Side-chain swaps in a minibinder against the U11/U12 snRNP 25 kDa protein

The target is the ubiquitin-like domain of the human U11/U12 small nuclear ribonucleoprotein 25 kDa protein.

Target sequence: MTVRVCKMDGEVMPVVVVQSATVLDLKKAIQRYVQLKQEREGGIQHISWSYVWRTYHLTSAGEKLTEDRKKLRDYGIRNRDEVSFIKKLRQK

Starting binder: PSGLRVNLILRRKKDGVIIDADYTPTQKEGESDDDFAQYIVNQVKRIRREGNYTADMRPTSDDPEDRDFVKEAQILHWLQFSNHQ

Co-folded model of the target and the binder:
Amino acid sequence: MTVRVCKMDGEVMPVVVVQSATVLDLKKAIQRYVQLKQEREGGIQHISWSYVWRTYHLTSAGEKLTEDRKKLRDYGIRNRDEVSFIKKLRQK
Amino acid sequence: PSGLRVNLILRRKKDGVIIDADYTPTQKEGESDDDFAQYIVNQVKRIRREGNYTADMRPTSDDPEDRDFVKEAQILHWLQFSNHQ
Repeated sequence: MTVRVCKMDGEVMPVVVVQSATVLDLKKAIQRYVQLKQEREGGIQHISWSYVWRTYHLTSAGEKLTEDRKKLRDYGIRNRDEVSFIKKLRQK
Repeated sequence: PSGLRVNLILRRKKDGVIIDADYTPTQKEGESDDDFAQYIVNQVKRIRREGNYTADMRPTSDDPEDRDFVKEAQILHWLQFSNHQ
């Protein structure tokens, strides 16, 4: 299935995952998609993906995808659904 | 408590020569980290839109808070700008 991952500037990244994918699988697929796009387009920016996932949630239809081991479909995420980034509340 | 957390390194694109290594914007007293990160991103965007220079973000110290701030600003820049860098 394809997940439409939306950046804050309105860019939509069509990220492909298996039907049984977890939130963690989606996160890995996003990283791979971004790396491949940067290589194809000739621009490589260093992004600390561990820091991304510590500071942002993925969100869909107002629900934060907080459980890495939970399946996307158990959050109600289906083919061509949108997922975006939301900054975590500062806790520490 | 200088408010000096991130250094912007300006390089000329055509040869990679460092033009300015001392550009260090100051976080104002009371300015949130989120607002300051957005200001830094806006400065990098402005510099890169002119087409002749790159701007790289580096922390001003080895303090984990300054290093984390730079990571946050780099991520915010990526999230807000498409098809570049």

All structures and changes in binding here are computed predictions, and none has been checked by experiment.

Step 1. With D68V, Q74N and N83H applied, predicted binding is greatly reduced. In the starting design, our first parent, D68 rests against target Y51, Q74 grazes target H46 and I47, and N83 has no stable partner. The variant has no reliable bound structure. Replacing aspartate with valine, uncharged and a poor helix former, may hurt, but the swaps cannot be separated.

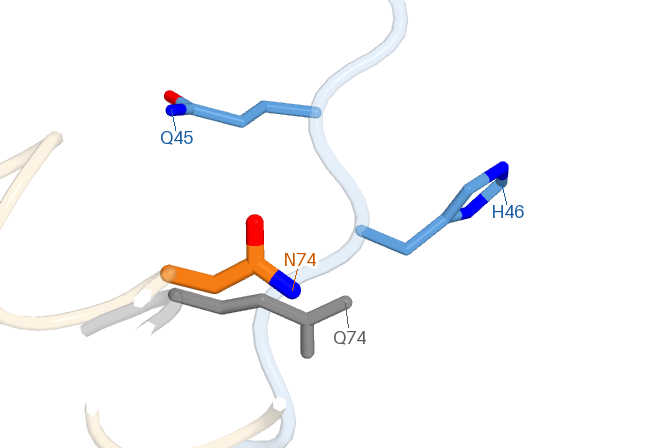
Q74N near target Q45 and H46, with the old side chain gray, the new one orange and target residues blue. These views use one predicted model apiece and draw its polar contacts as dashes; only those that persist from model to model count as bonds in the text.

Step 2. The E72W, Q80N and F81N swaps sharply reduce predicted affinity. E72, on the binder's second helix, forms salt bridges with target K87 and R90, while Q80 lies against target M8 and F81 brushes target K7 and D9. No convincing complex emerges. Putting a bulky, neutral ring where an acid meets positive charges is a likely cause.

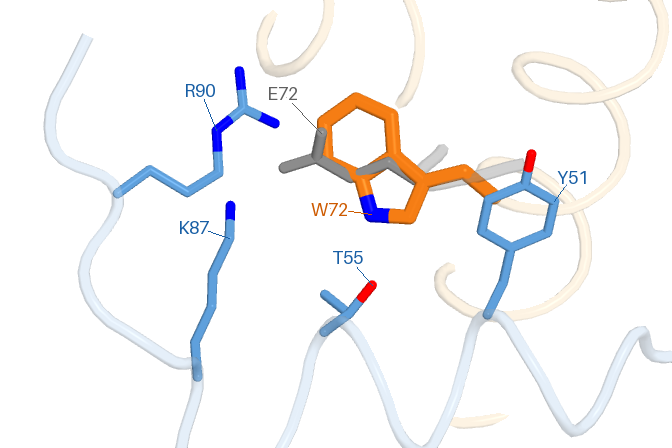
E72W with target Y51, T55, K87 and R90.

Step 3. When introduced into this binder, R49K, W78F and F81I severely impair modelled binding. W78 sits among target K7, M13, V34, I47, W49 and F85, and its backbone hydrogen-bonds to that lysine. The variant cannot be placed reliably. Since R49 and F81 make little or no contact, the main suspect is the smaller ring at 78, which may underfill this largely hydrophobic pocket.

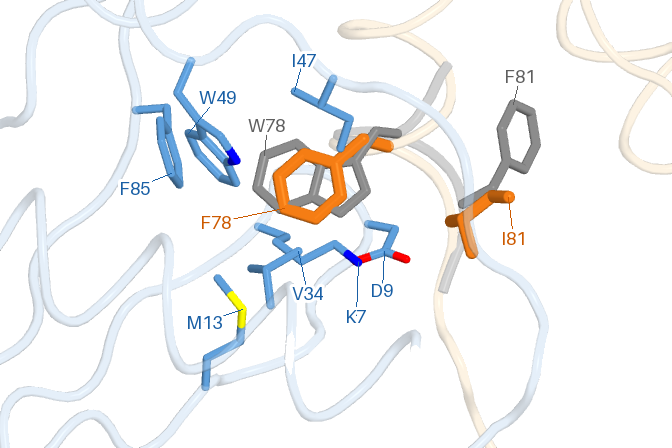
W78F and F81I with target K7, D9, M13, V34, I47, W49 and F85.

Step 4. Consider Y23R, K71H and F81Y. Relative to the parent, predicted affinity is slightly raised, and this becomes the new parent. K71 touches target S48 and Y51 but holds a positive charge near target R54. The mostly neutral histidine keeps the Y51 contact and plausibly eases that repulsion. Loop residue Y81 gains a hydrogen bond from its backbone to target K7, which may also help. Position 23 makes no lasting contact either way.

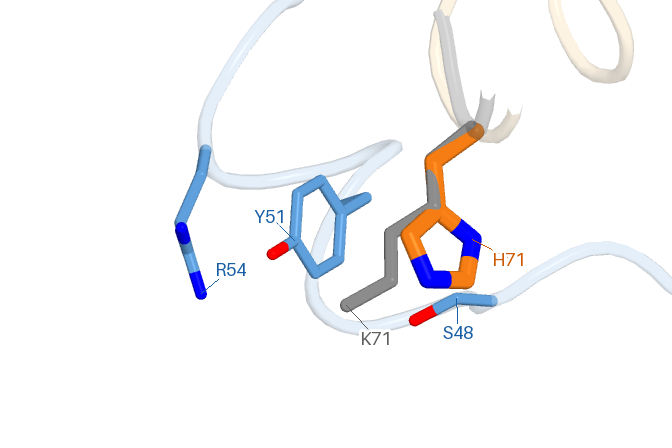
K71H beside target S48, Y51 and R54.

Step 5. D34Q, R48Q and Q74L vs. the parent in predicted binding: advantage to the parent. On the first helix, neutralizing D34 trades salt bridges with target K87 and R90 for a faint touch on K87. Position 48 loses its slight contact with target Q45, and 74 remains marginal. Binder D33 picks up target R90, apparently without making up the difference, while L79 and S82 lose hydrogen bonds around target D9.

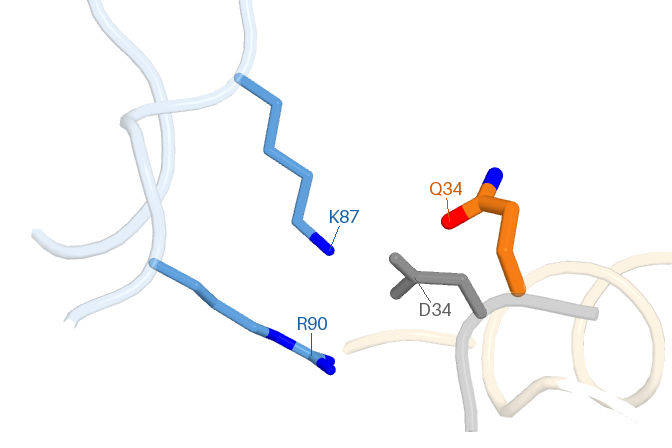
D34Q beside target K87 and R90.

Step 6. With R46I, I75A and H77F applied, binding is expected to weaken. I75, on the second helix, covers target Y51, V52 and Y56, whereas alanine reaches only Y51. F77 settles against target Q45, and position 46 stays out of contact. The lost hydrophobic coverage probably outweighs what the new ring adds.

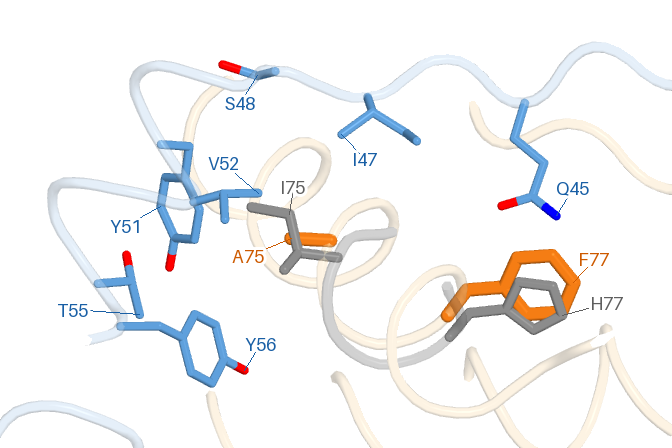
I75A and H77F with target Q45, Y51, V52, Y56 and their neighbours.

Step 7. The I75V, L79F and S82R swaps reduce predicted affinity. The shorter V75 no longer reaches target Y56. F79 keeps leucine's hydrophobic neighbours but loses the backbone-to-backbone hydrogen bond with target M8. R82 forms a salt bridge with target D9 while giving up serine's hydrogen bonds to target K7 and E11. Binder D34 also loses its bridge to target K87, so several losses could contribute.

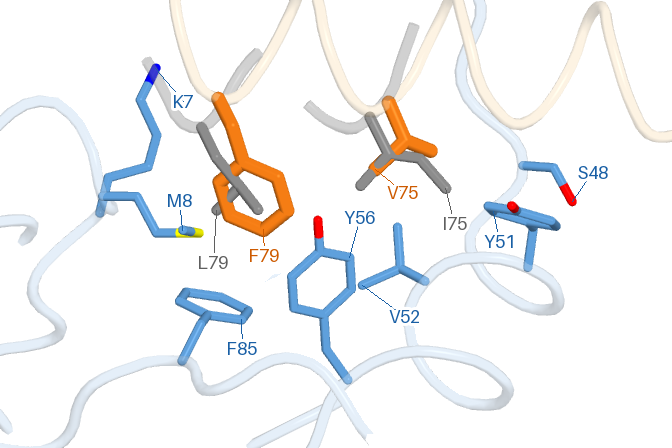
L79F and I75V with target K7, M8, Y51, V52, Y56 and F85.

Step 8. Introduced together, Q43R, P59A and I75A badly impair computed binding, leaving no trustworthy bound structure. Alanine again removes most of the side chain facing target Y51, V52 and Y56. The drop is larger than in step 6, so the accompanying swaps probably matter too, although neither Q43 nor P59 has a steady target contact to explain how.

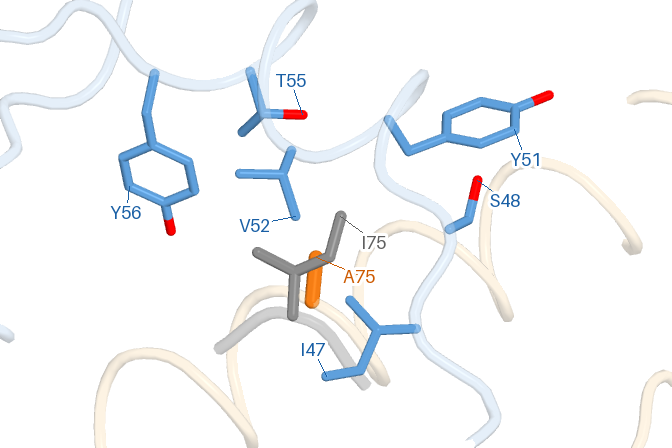
I75A facing target I47, S48, Y51, V52, T55 and Y56.

Step 9. Consider R48E, I75Y and L79H. Predicted affinity is about level with the parent, which stays. E48 hydrogen-bonds to target Q45, and Y75 lies against target V52 and Y56. H79 holds on to target M8 but loses leucine's contacts with target Y56 and F85. The salt bridges to target R90 also go. Gains and losses may be cancelling, so no single swap is shown to be neutral.

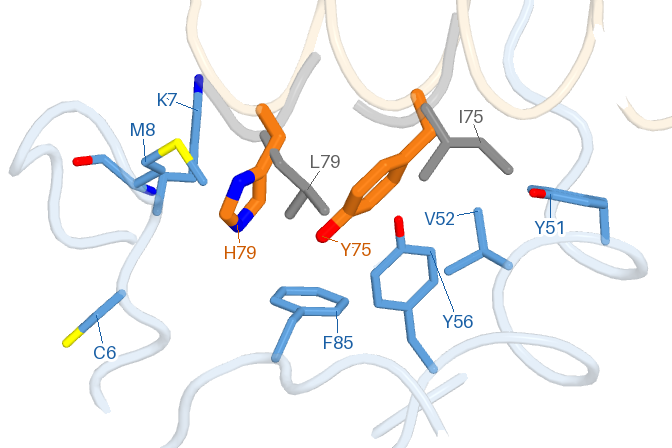
L79H and I75Y with target K7, M8, Y51, V52, Y56 and F85.

Step 10. H71W, L79R and Q80K vs. the parent in modelled binding: a large advantage to the parent. There, H71 leans on target Y51, L79 nestles against target M8, Y56 and F85, and Q80 skims target D9. The variant finds no dependable placement. Arginine would bring a charge into leucine's hydrophobic site, a plausible penalty, though the other swaps may share the blame.

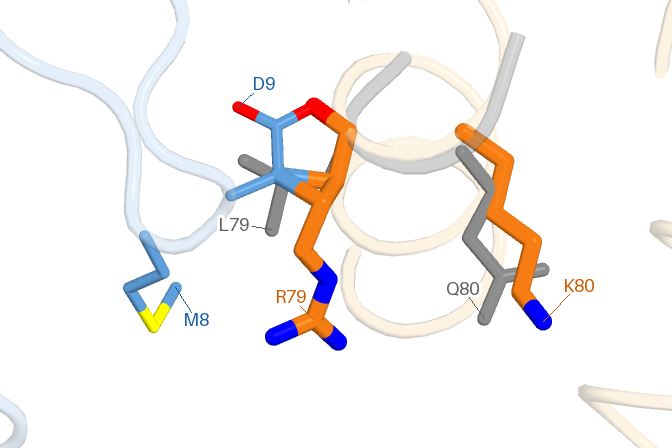
L79R and Q80K near target M8 and D9, with the old binder overlaid on the new pose.

Step 11. With G3L, R67L and I75F applied, predicted binding is enhanced, and all three are carried forward. F75 keeps target V52 and Y56, leaves Y51, and reaches target W49 and F85, suggesting that the ring fills this aromatic patch better. Positions 3 and 67 have no steady contacts, making I75F the likeliest contributor, though it is not tested alone. Nearby, W78 loses target W49, D68 gains a salt bridge with target R54, and E72 trades its bridge to target R90 for a hydrogen bond to target Y56.

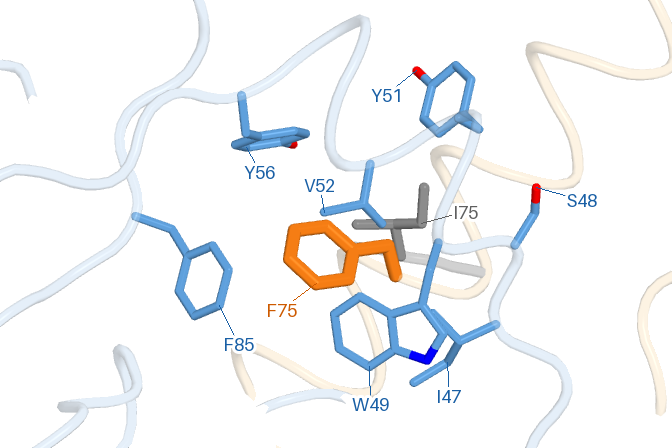
I75F among target W49, Y51, V52, Y56 and F85.

Step 12. The Y39R, R48E and D66V swaps enhance predicted affinity, giving a new parent. Positions 39 and 66 stay off the interface, and E48 only grazes target G43. Elsewhere, the backbones of binder A55 and M57 now hydrogen-bond to target Q45, with M57 also resting against it. The effect may be indirect, as the swapped residues' own contacts do not explain it.

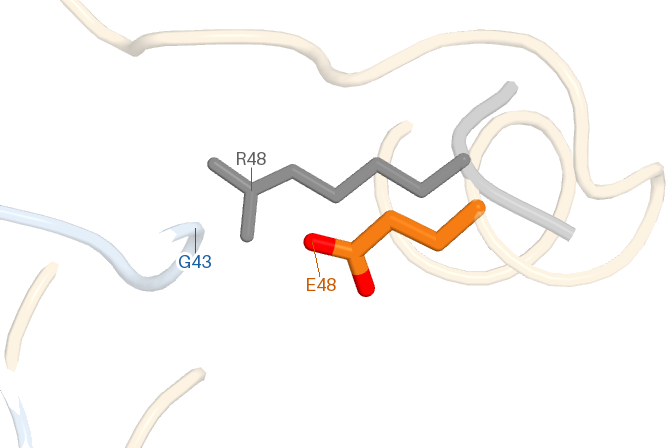
R48E near target G43.

Step 13. When introduced into this parent, H71E, F75A and W78F strongly impair predicted binding. A75 gives up target W49, V52, Y56 and F85, touching only Y51. F78 stays in its pocket and picks up target W49, but loses target M13 and F85. The A55 and M57 contacts with target Q45 vanish too. E71 does gain a salt bridge with target R54, but this apparently cannot offset shrinking both hydrophobic side chains.

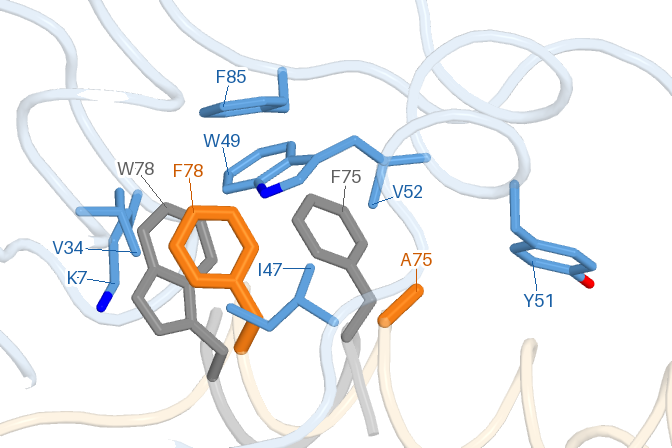
W78F and F75A with target K7, V34, I47, W49, Y51, V52 and F85.

Step 14. Consider M57Y, Q74N and S82Y. Relative to the parent, computed affinity is lowered. Y57, on the binder's second strand, loses methionine's hold on target Q45. The shorter N74 keeps target H46 but also lets go of Q45, as do binder A55 and H77. Y82 gains packing and a backbone hydrogen bond with target D9, probably too little to repay the losses around Q45.

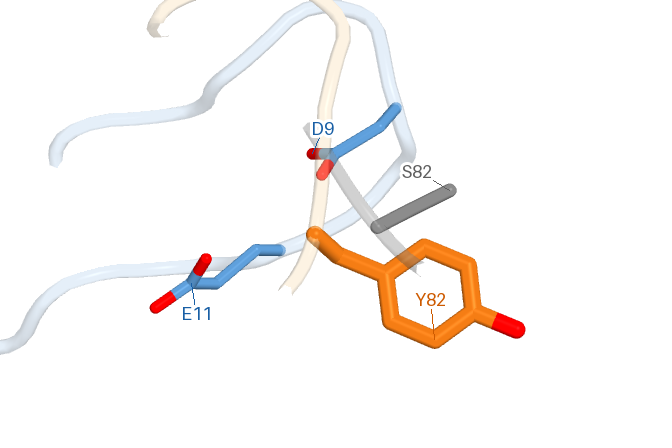
S82Y beside target D9 and E11.

The best design overall comes from step 12 and carries G3L, Y23R, Y39R, R48E, D66V, R67L, K71H, I75F and F81Y. It is predicted to bind far better than the start, with moderate confidence in the modelled interface.

Final binder: PSLLRVNLILRRKKDGVIIDADRTPTQKEGESDDDFAQRIVNQVKRIEREGNYTADMRPTSDDPEVLDFVHEAQFLHWLQYSNHQ

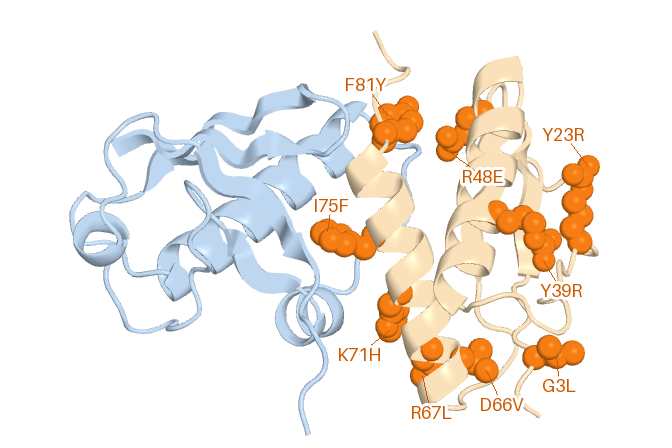
The final complex, with the target pale blue, the binder pale orange and side chains that differ from the start as orange spheres.

So what does this target want? The predictions favor a hydrophobic core on the binder's second helix: phenylalanine at 75 against target W49, V52, Y56 and F85, tryptophan at 78 reaching target M13, V34, I47 and F85, and leucine at 79, its backbone paired with target M8 and D9. Around that core, they favor acids at 34 and 72 for target K87, an acid at 68 for target R54, and histidine over lysine at 71. At the rim, the favored design holds target Q45 through A55, M57, Q74 and H77, and target K7 through the backbone of Y81.

Because the swaps come in groups, each preference is an inference. With that caveat, the predictions argue against shrinking 75 or 78, putting a charge at 79, removing the interface acids, or disturbing the contacts around target Q45.